The starting design was a 93-residue minibinder that laid a beta sheet against a largely helical patch of an ArsR family transcriptional regulator.

Starting binder: SIEVDYVDASLEDGVLAMLEDKERGLFLMIFIEDGELFFYLVTKEEIVYAVFKGESLEEYIRQIREFAERELSPRQREIVDEALRLLEEAAAQ

Target: MIVFAEAADEPPIDALSELPPSAKLVYKVLEYDAPLTQSQLRDRTRLTKRTTRHALSILADANVVAEEVYPPDARMRQYRPVGGGIDDDPQVG

Binder M18, F27, M29 and F31 covered the target stretch from P21 to Y32, while binder E20 formed a salt bridge with target K28. Further across the sheet, binder Y40, V42, I47 and Y49 reached target L25, V29, Y32 and R44 to R46. All structures and binding changes here came from computer predictions and their scoring, not from measurements.

The first mutant was V15->A + Y40->F. Binder V15 had grazed target P21 and K24, while Y40 lay against target L25 and hydrogen-bonded to the T45 backbone. The pair was predicted to weaken binding. No reliable pose emerged, so the effects of the smaller side chain and the missing hydroxyl could not be separated.

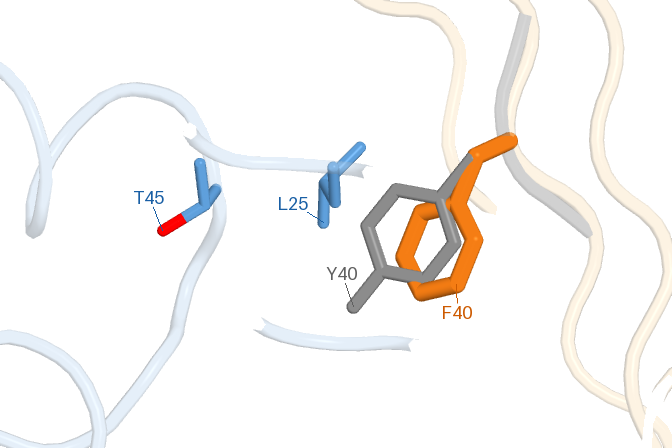
Y40->F overlaid on the earlier pose near target L25 and T45, with the old side chain gray, the new one orange and target residues blue. Each close-up shows one of several predicted models, with close polar atoms joined by dashes; the description keeps to bonds found in a majority of the models.

E20->S + F27->K + I47->Y replaced two binder partners of target K28 and Y32, plus an isoleucine touching target V29, R44 and T45. This was a far poorer predicted binder, with an uncertain placement. Removing an acid and adding a lysine beside target K28 plausibly turned attraction into repulsion.

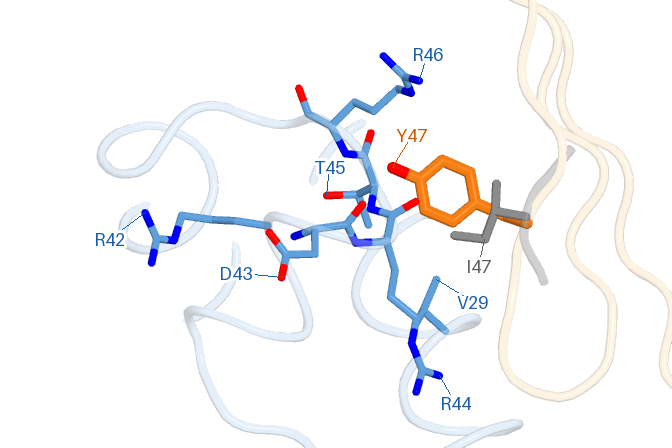
I47->Y overlaid on the earlier pose near target V29 and R44 to R46.

K44->E + I47->T altered that isoleucine and a loop lysine skimming target Y32 and D33. The mutant was inferior by the score and had no dependable pose. Glutamate may have repelled target D33, and threonine offered less nonpolar surface.

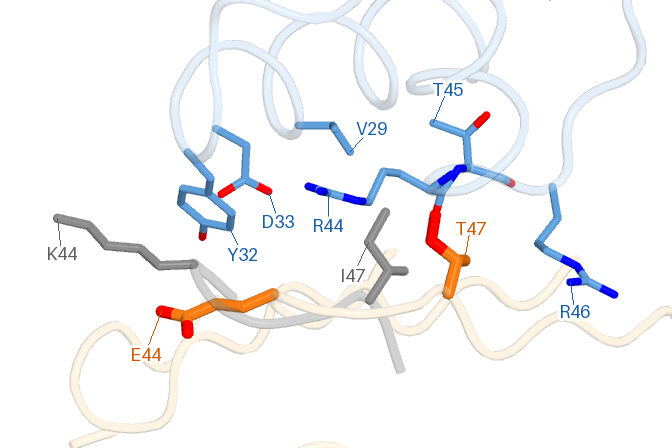
I47->T and K44->E with target V29, Y32, D33 and R44.

In F27->L + Y49->L, leucines replaced the rings resting on target K28 and Y32, and on target R46, respectively. Predicted binding weakened, and the docking was unresolved. Flat rings may suit those long or aromatic target side chains better than leucine does.

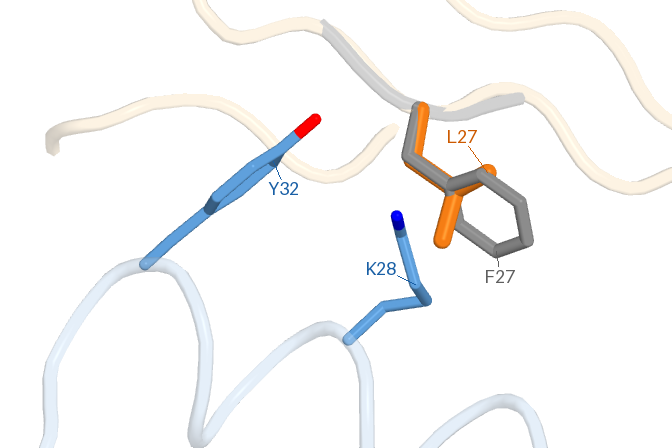
F27->L overlaid on the earlier pose beside target K28 and Y32.

Next came V42->D + T43->A + I47->F. Binder V42 had contacted target V29 and Y32, T43 had brushed target Y32 and D33, and I47 sat by target R44. The result was a poorer predicted binder, without a trustworthy pose. An aspartate on nonpolar surface near acidic target D33 was one likely liability.

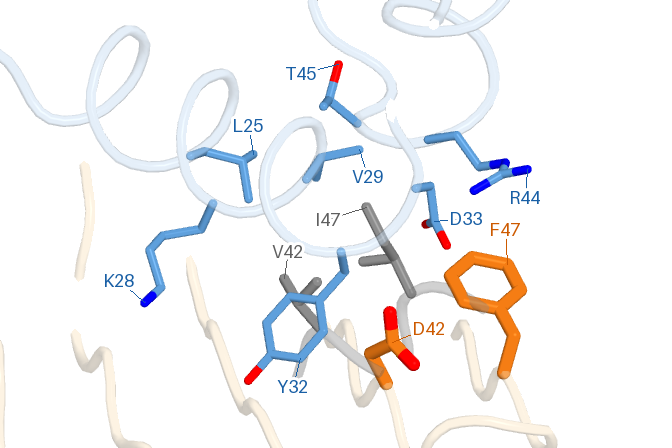
V42->D and I47->F near target V29, Y32, D33 and R44.

E20->Q + M29->E + Y40->R neutralized the partner of target K28 and put charges where methionine and tyrosine had flanked target L25. It was far inferior by the score. The model could not place it securely, perhaps because burying charges against a leucine is costly.

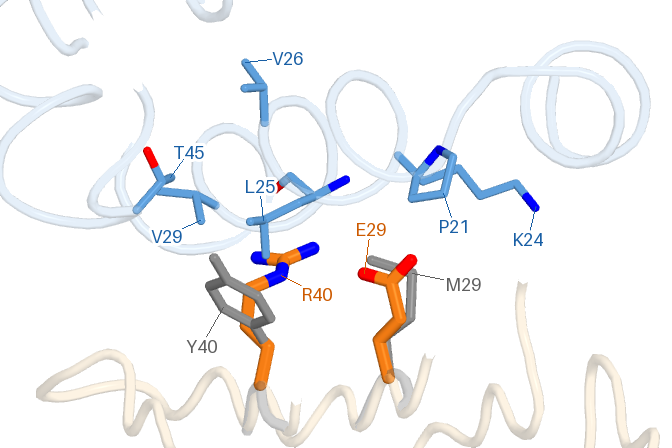
Y40->R and M29->E overlaid on the earlier pose around target P21, K24 and L25.

Y40->R + Y49->W exchanged the tyrosines on target L25 and R46. These changes were predicted to weaken binding and left the pose in doubt. Arginine seemed ill suited to a leucine near basic target R44 and R46, though tryptophan's bulk could also have mattered.

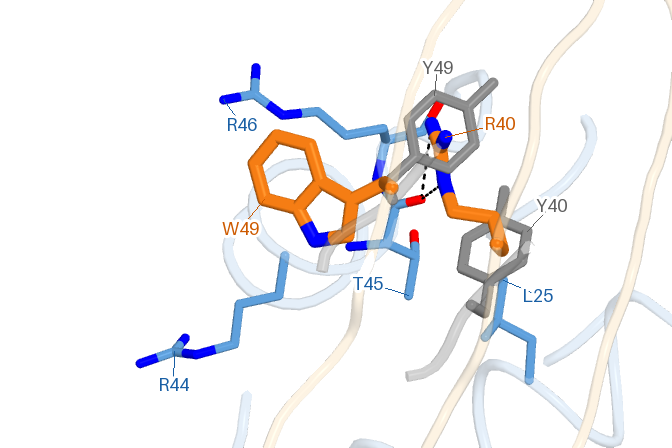
Y40->R and Y49->W with target L25, R44, T45 and R46.

F27->L + I47->F + Y49->F reshaped the contacts with target K28 and Y32, V29 and R44, and R46. By the score it was inferior, with no convincing pose. All the replacements were hydrophobic, suggesting that shape mattered too.

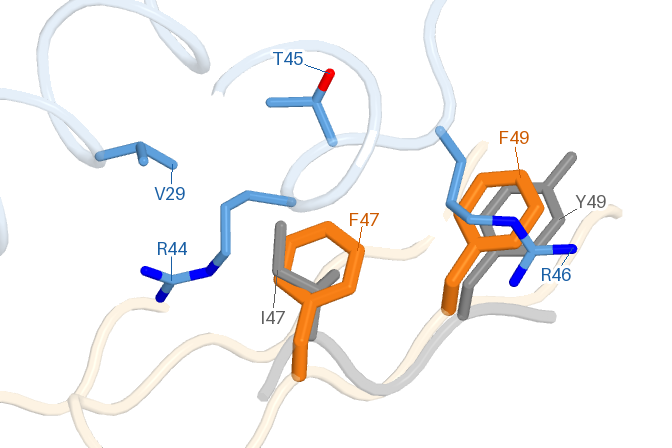
I47->F and Y49->F beside target V29 and R44 to R46.

D5->L + V42->R changed an aspartate with no lasting target contact and the valine on target V29 and Y32. This was a better predicted binder and became the running best. Binder R42 leaned on target Y32 and formed a salt bridge with D33, while binder L5 grazed target K28. The pose shifted: binder Y40 now hydrogen-bonded to the target R44 backbone, L26 lost its backbone bond to target Y32, and I47 left target V29 and T45. Arginine probably helped by combining a long stem for packing with a complementary charge, although L5 may have contributed.

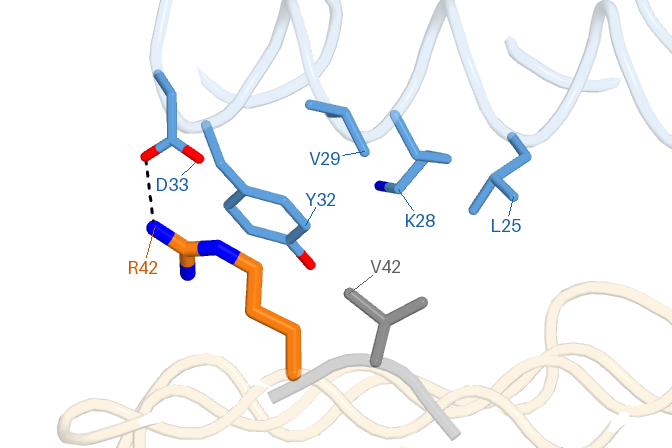
V42->R with target V29, Y32 and D33.

On that background, F27->A + M29->Q + R42->Q removed the ring on target K28 and Y32, the methionine on target P21 and L25, and the charge facing target D33. Predicted binding weakened sharply, and no firm pose remained. Packing and charge pairing had probably both suffered.

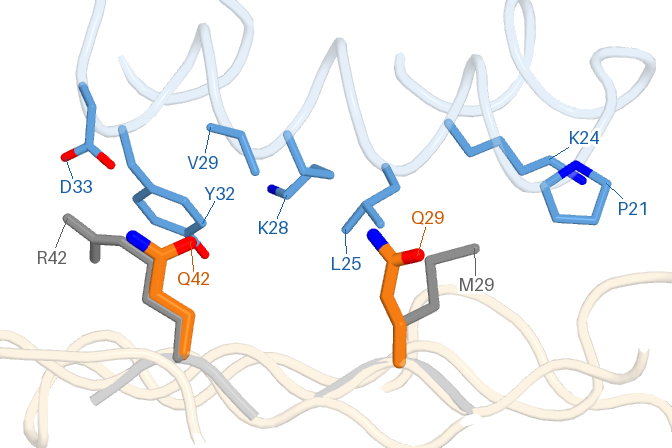
R42->Q and M29->Q overlaid on the earlier pose near target P21, L25, Y32 and D33.

M18->E + L26->E + I47->L changed residues that lay on target K24, skimmed Y32 and rested on R44, respectively. The mutant was far inferior by the score. Binder E18 gained a salt bridge with target K24, but L47 only brushed target R44 and M29 slid from target P21 to K24. The new ion pair apparently could not repay the lost packing.

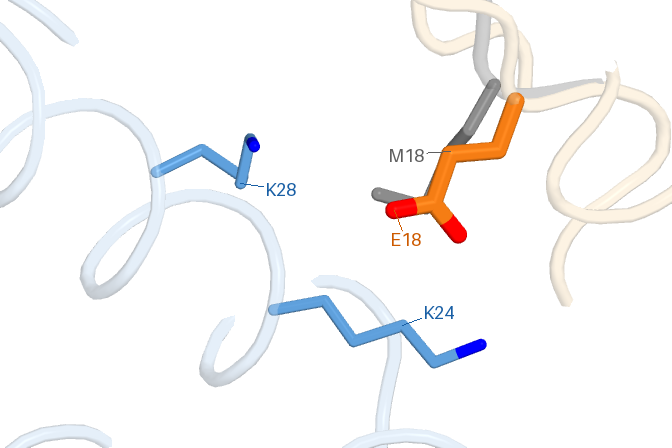
M18->E beside target K24 and K28.

D34->E + Y40->F altered a loop residue away from the target and the tyrosine touching target L25 and the R44 backbone. Predicted binding was essentially unchanged, and the running best stayed. Binder F40 contacted target L25 and T45, suggesting that the hydroxyl was dispensable in this pose.

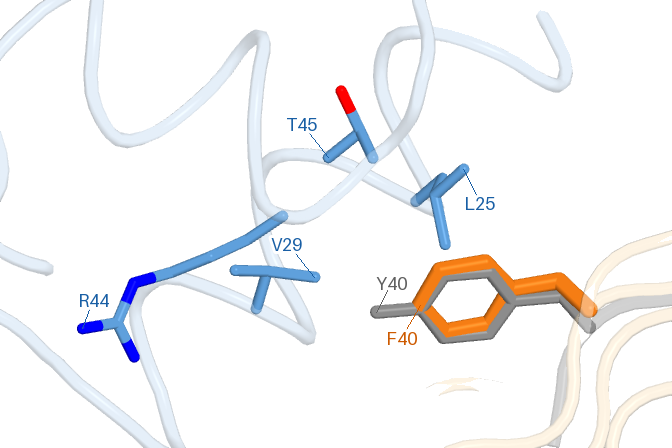
Y40->F with target L25, R44 and T45.

D13->T + K22->R + Y40->F combined the same tyrosine change with changes to two loop residues lacking steady target contacts. It was superior by the score and became the running best. Binder F40 touched target L25, R44 and T45, and R22 formed a salt bridge with target E31 despite lying near K28. Since Y40->F had been neutral alongside D34->E, the loop changes probably supplied the gain.

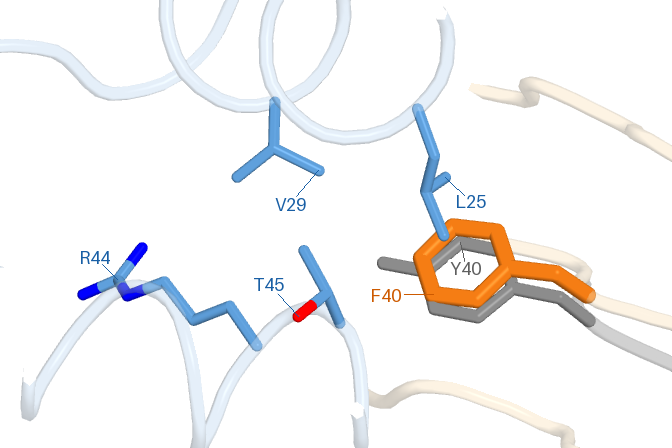
Y40->F among target L25, V29, R44 and T45.

V4->L + L5->D changed a valine off the interface and the leucine grazing target K28. The pair made a much poorer predicted binder. Binder D5 only brushed target I13 and K28, R22 lost its salt bridge, and F40 traded target R44 and T45 for V29. Altering the first strand may have disturbed how the sheet sat.

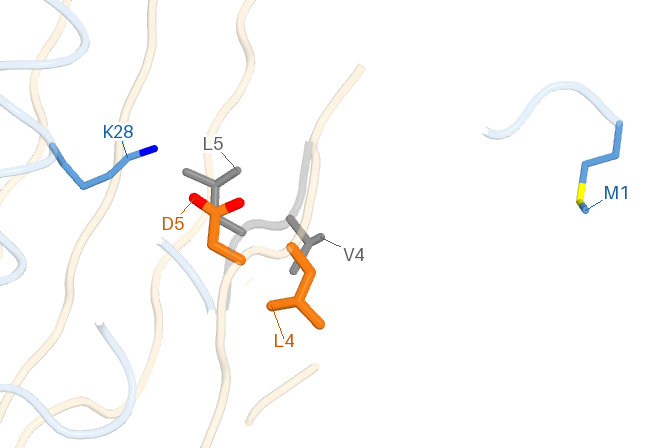
L5->D and V4->L with target M1 and K28.

V15->I + L86->M enlarged the valine now resting on target P21 and K24 and swapped a helix residue with no target contact. This was predicted to weaken binding greatly. Binder I15 kept both partners and F40 lost target R44, too little to explain such a drop.

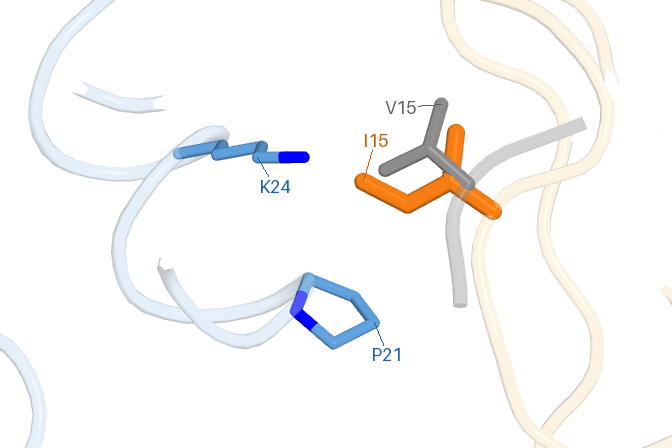
V15->I against target P21 and K24.

V15->P + R22->K + F40->Y changed the same valine, the arginine paired with target E31, and the ring on target L25, R44 and T45. It proved far inferior by the score. The pose moved, binder P15 and K22 made no steady contact, and Y40 lay on target L25 and V29. Binder L5, Y6 and M29 picked up contacts, but these apparently did not compensate for the disengaged loops.

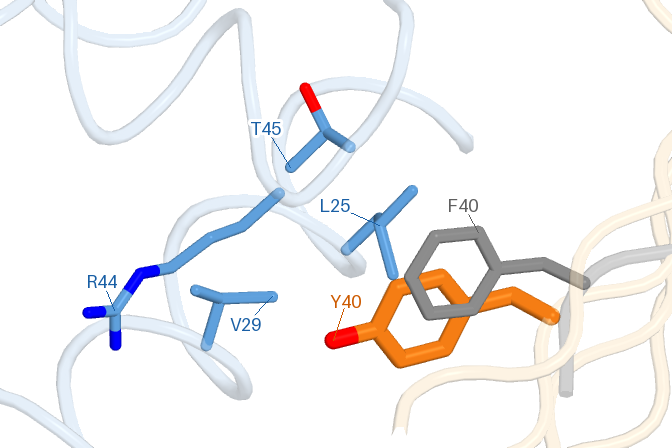
F40->Y near target L25, V29, R44 and T45.

F38->R + L57->F changed a strand residue and a helix residue, neither in steady contact with the target. The mutant was predicted to strengthen binding and became the running best. Both positions stayed out of contact. Binder R22 gave up target E31 and settled against I86, while F40 exchanged target R44 for V29. The contacts did not explain the gain, which may have been indirect.

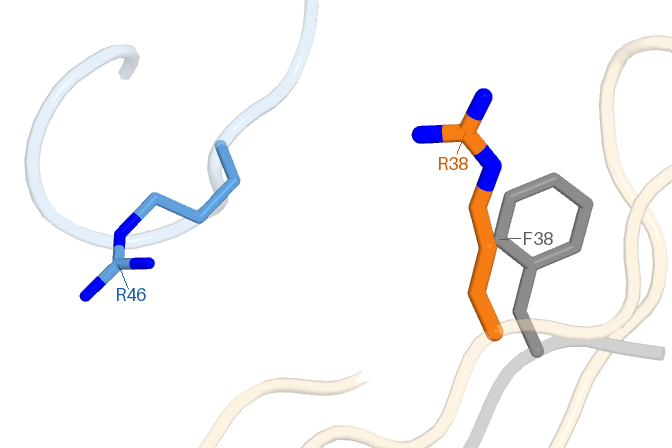
F38->R with target R46.

M29->F + R42->K + K44->G replaced the methionine on target P21 and L25, the arginine on target Y32 and D33, and a lysine by then out of contact. This was a poorer predicted binder. Binder F29 added target K24, K42 kept the arginine's partners, and R22 returned from target I86 to E31. With so little lost, the cause was unclear, though glycine may have loosened its loop.

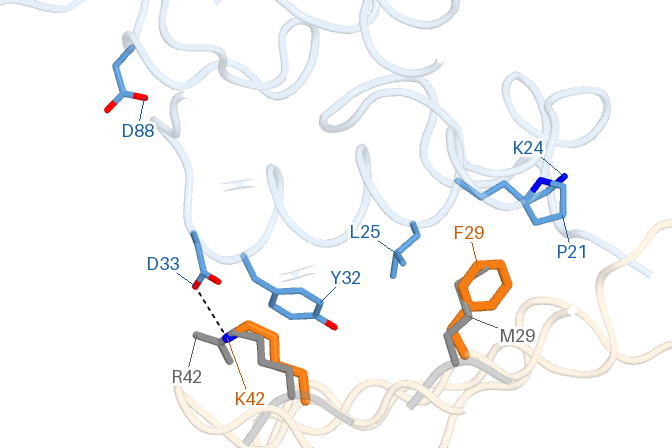
M29->F and R42->K with target P21, K24, L25, Y32 and D33.

The best design overall carried D5->L + D13->T + K22->R + F38->R + Y40->F + V42->R + L57->F. It was far superior to the start by the score, with a confidently predicted interface.

Final binder: SIEVLYVDASLETGVLAMLEDRERGLFLMIFIEDGELRFFLRTKEEIVYAVFKGESFEEYIRQIREFAERELSPRQREIVDEALRLLEEAAAQ

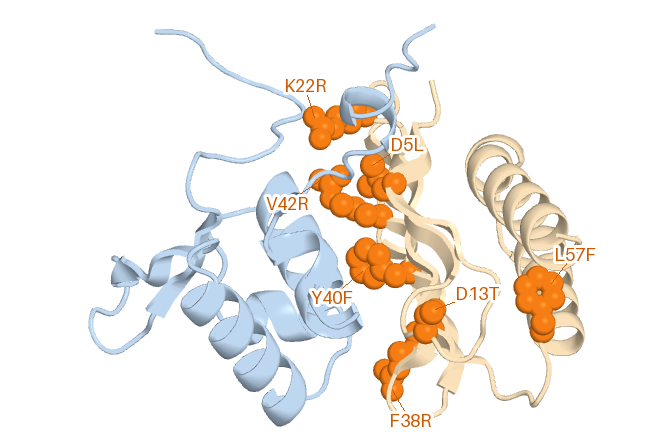
The final complex, target pale blue and binder pale orange, with side chains that differ from the start as orange spheres.

For this target, the predictions favored a nonpolar sheet face bordered by matching charges. Binder V15, M29, F31 and F40 covered target P21, L25 and V29, with M18 along target K24 and K28, and the F27 ring on target K28 and Y32. Around them, the favored designs kept an acid at binder 20 for target K28, arginine at 42 for target Y32 and D33, isoleucine at 47 for target R44 and tyrosine at 49 for target R46. Arginine at binder 22 also featured, though its salt bridge was dispensable.

The predictions disfavored mutants that put charges on the nonpolar face, placed acids near target D33, or replaced binder V15, F27, I47 or Y49, even with similar residues. Because changes always came in groups, these preferences were inferred rather than isolated.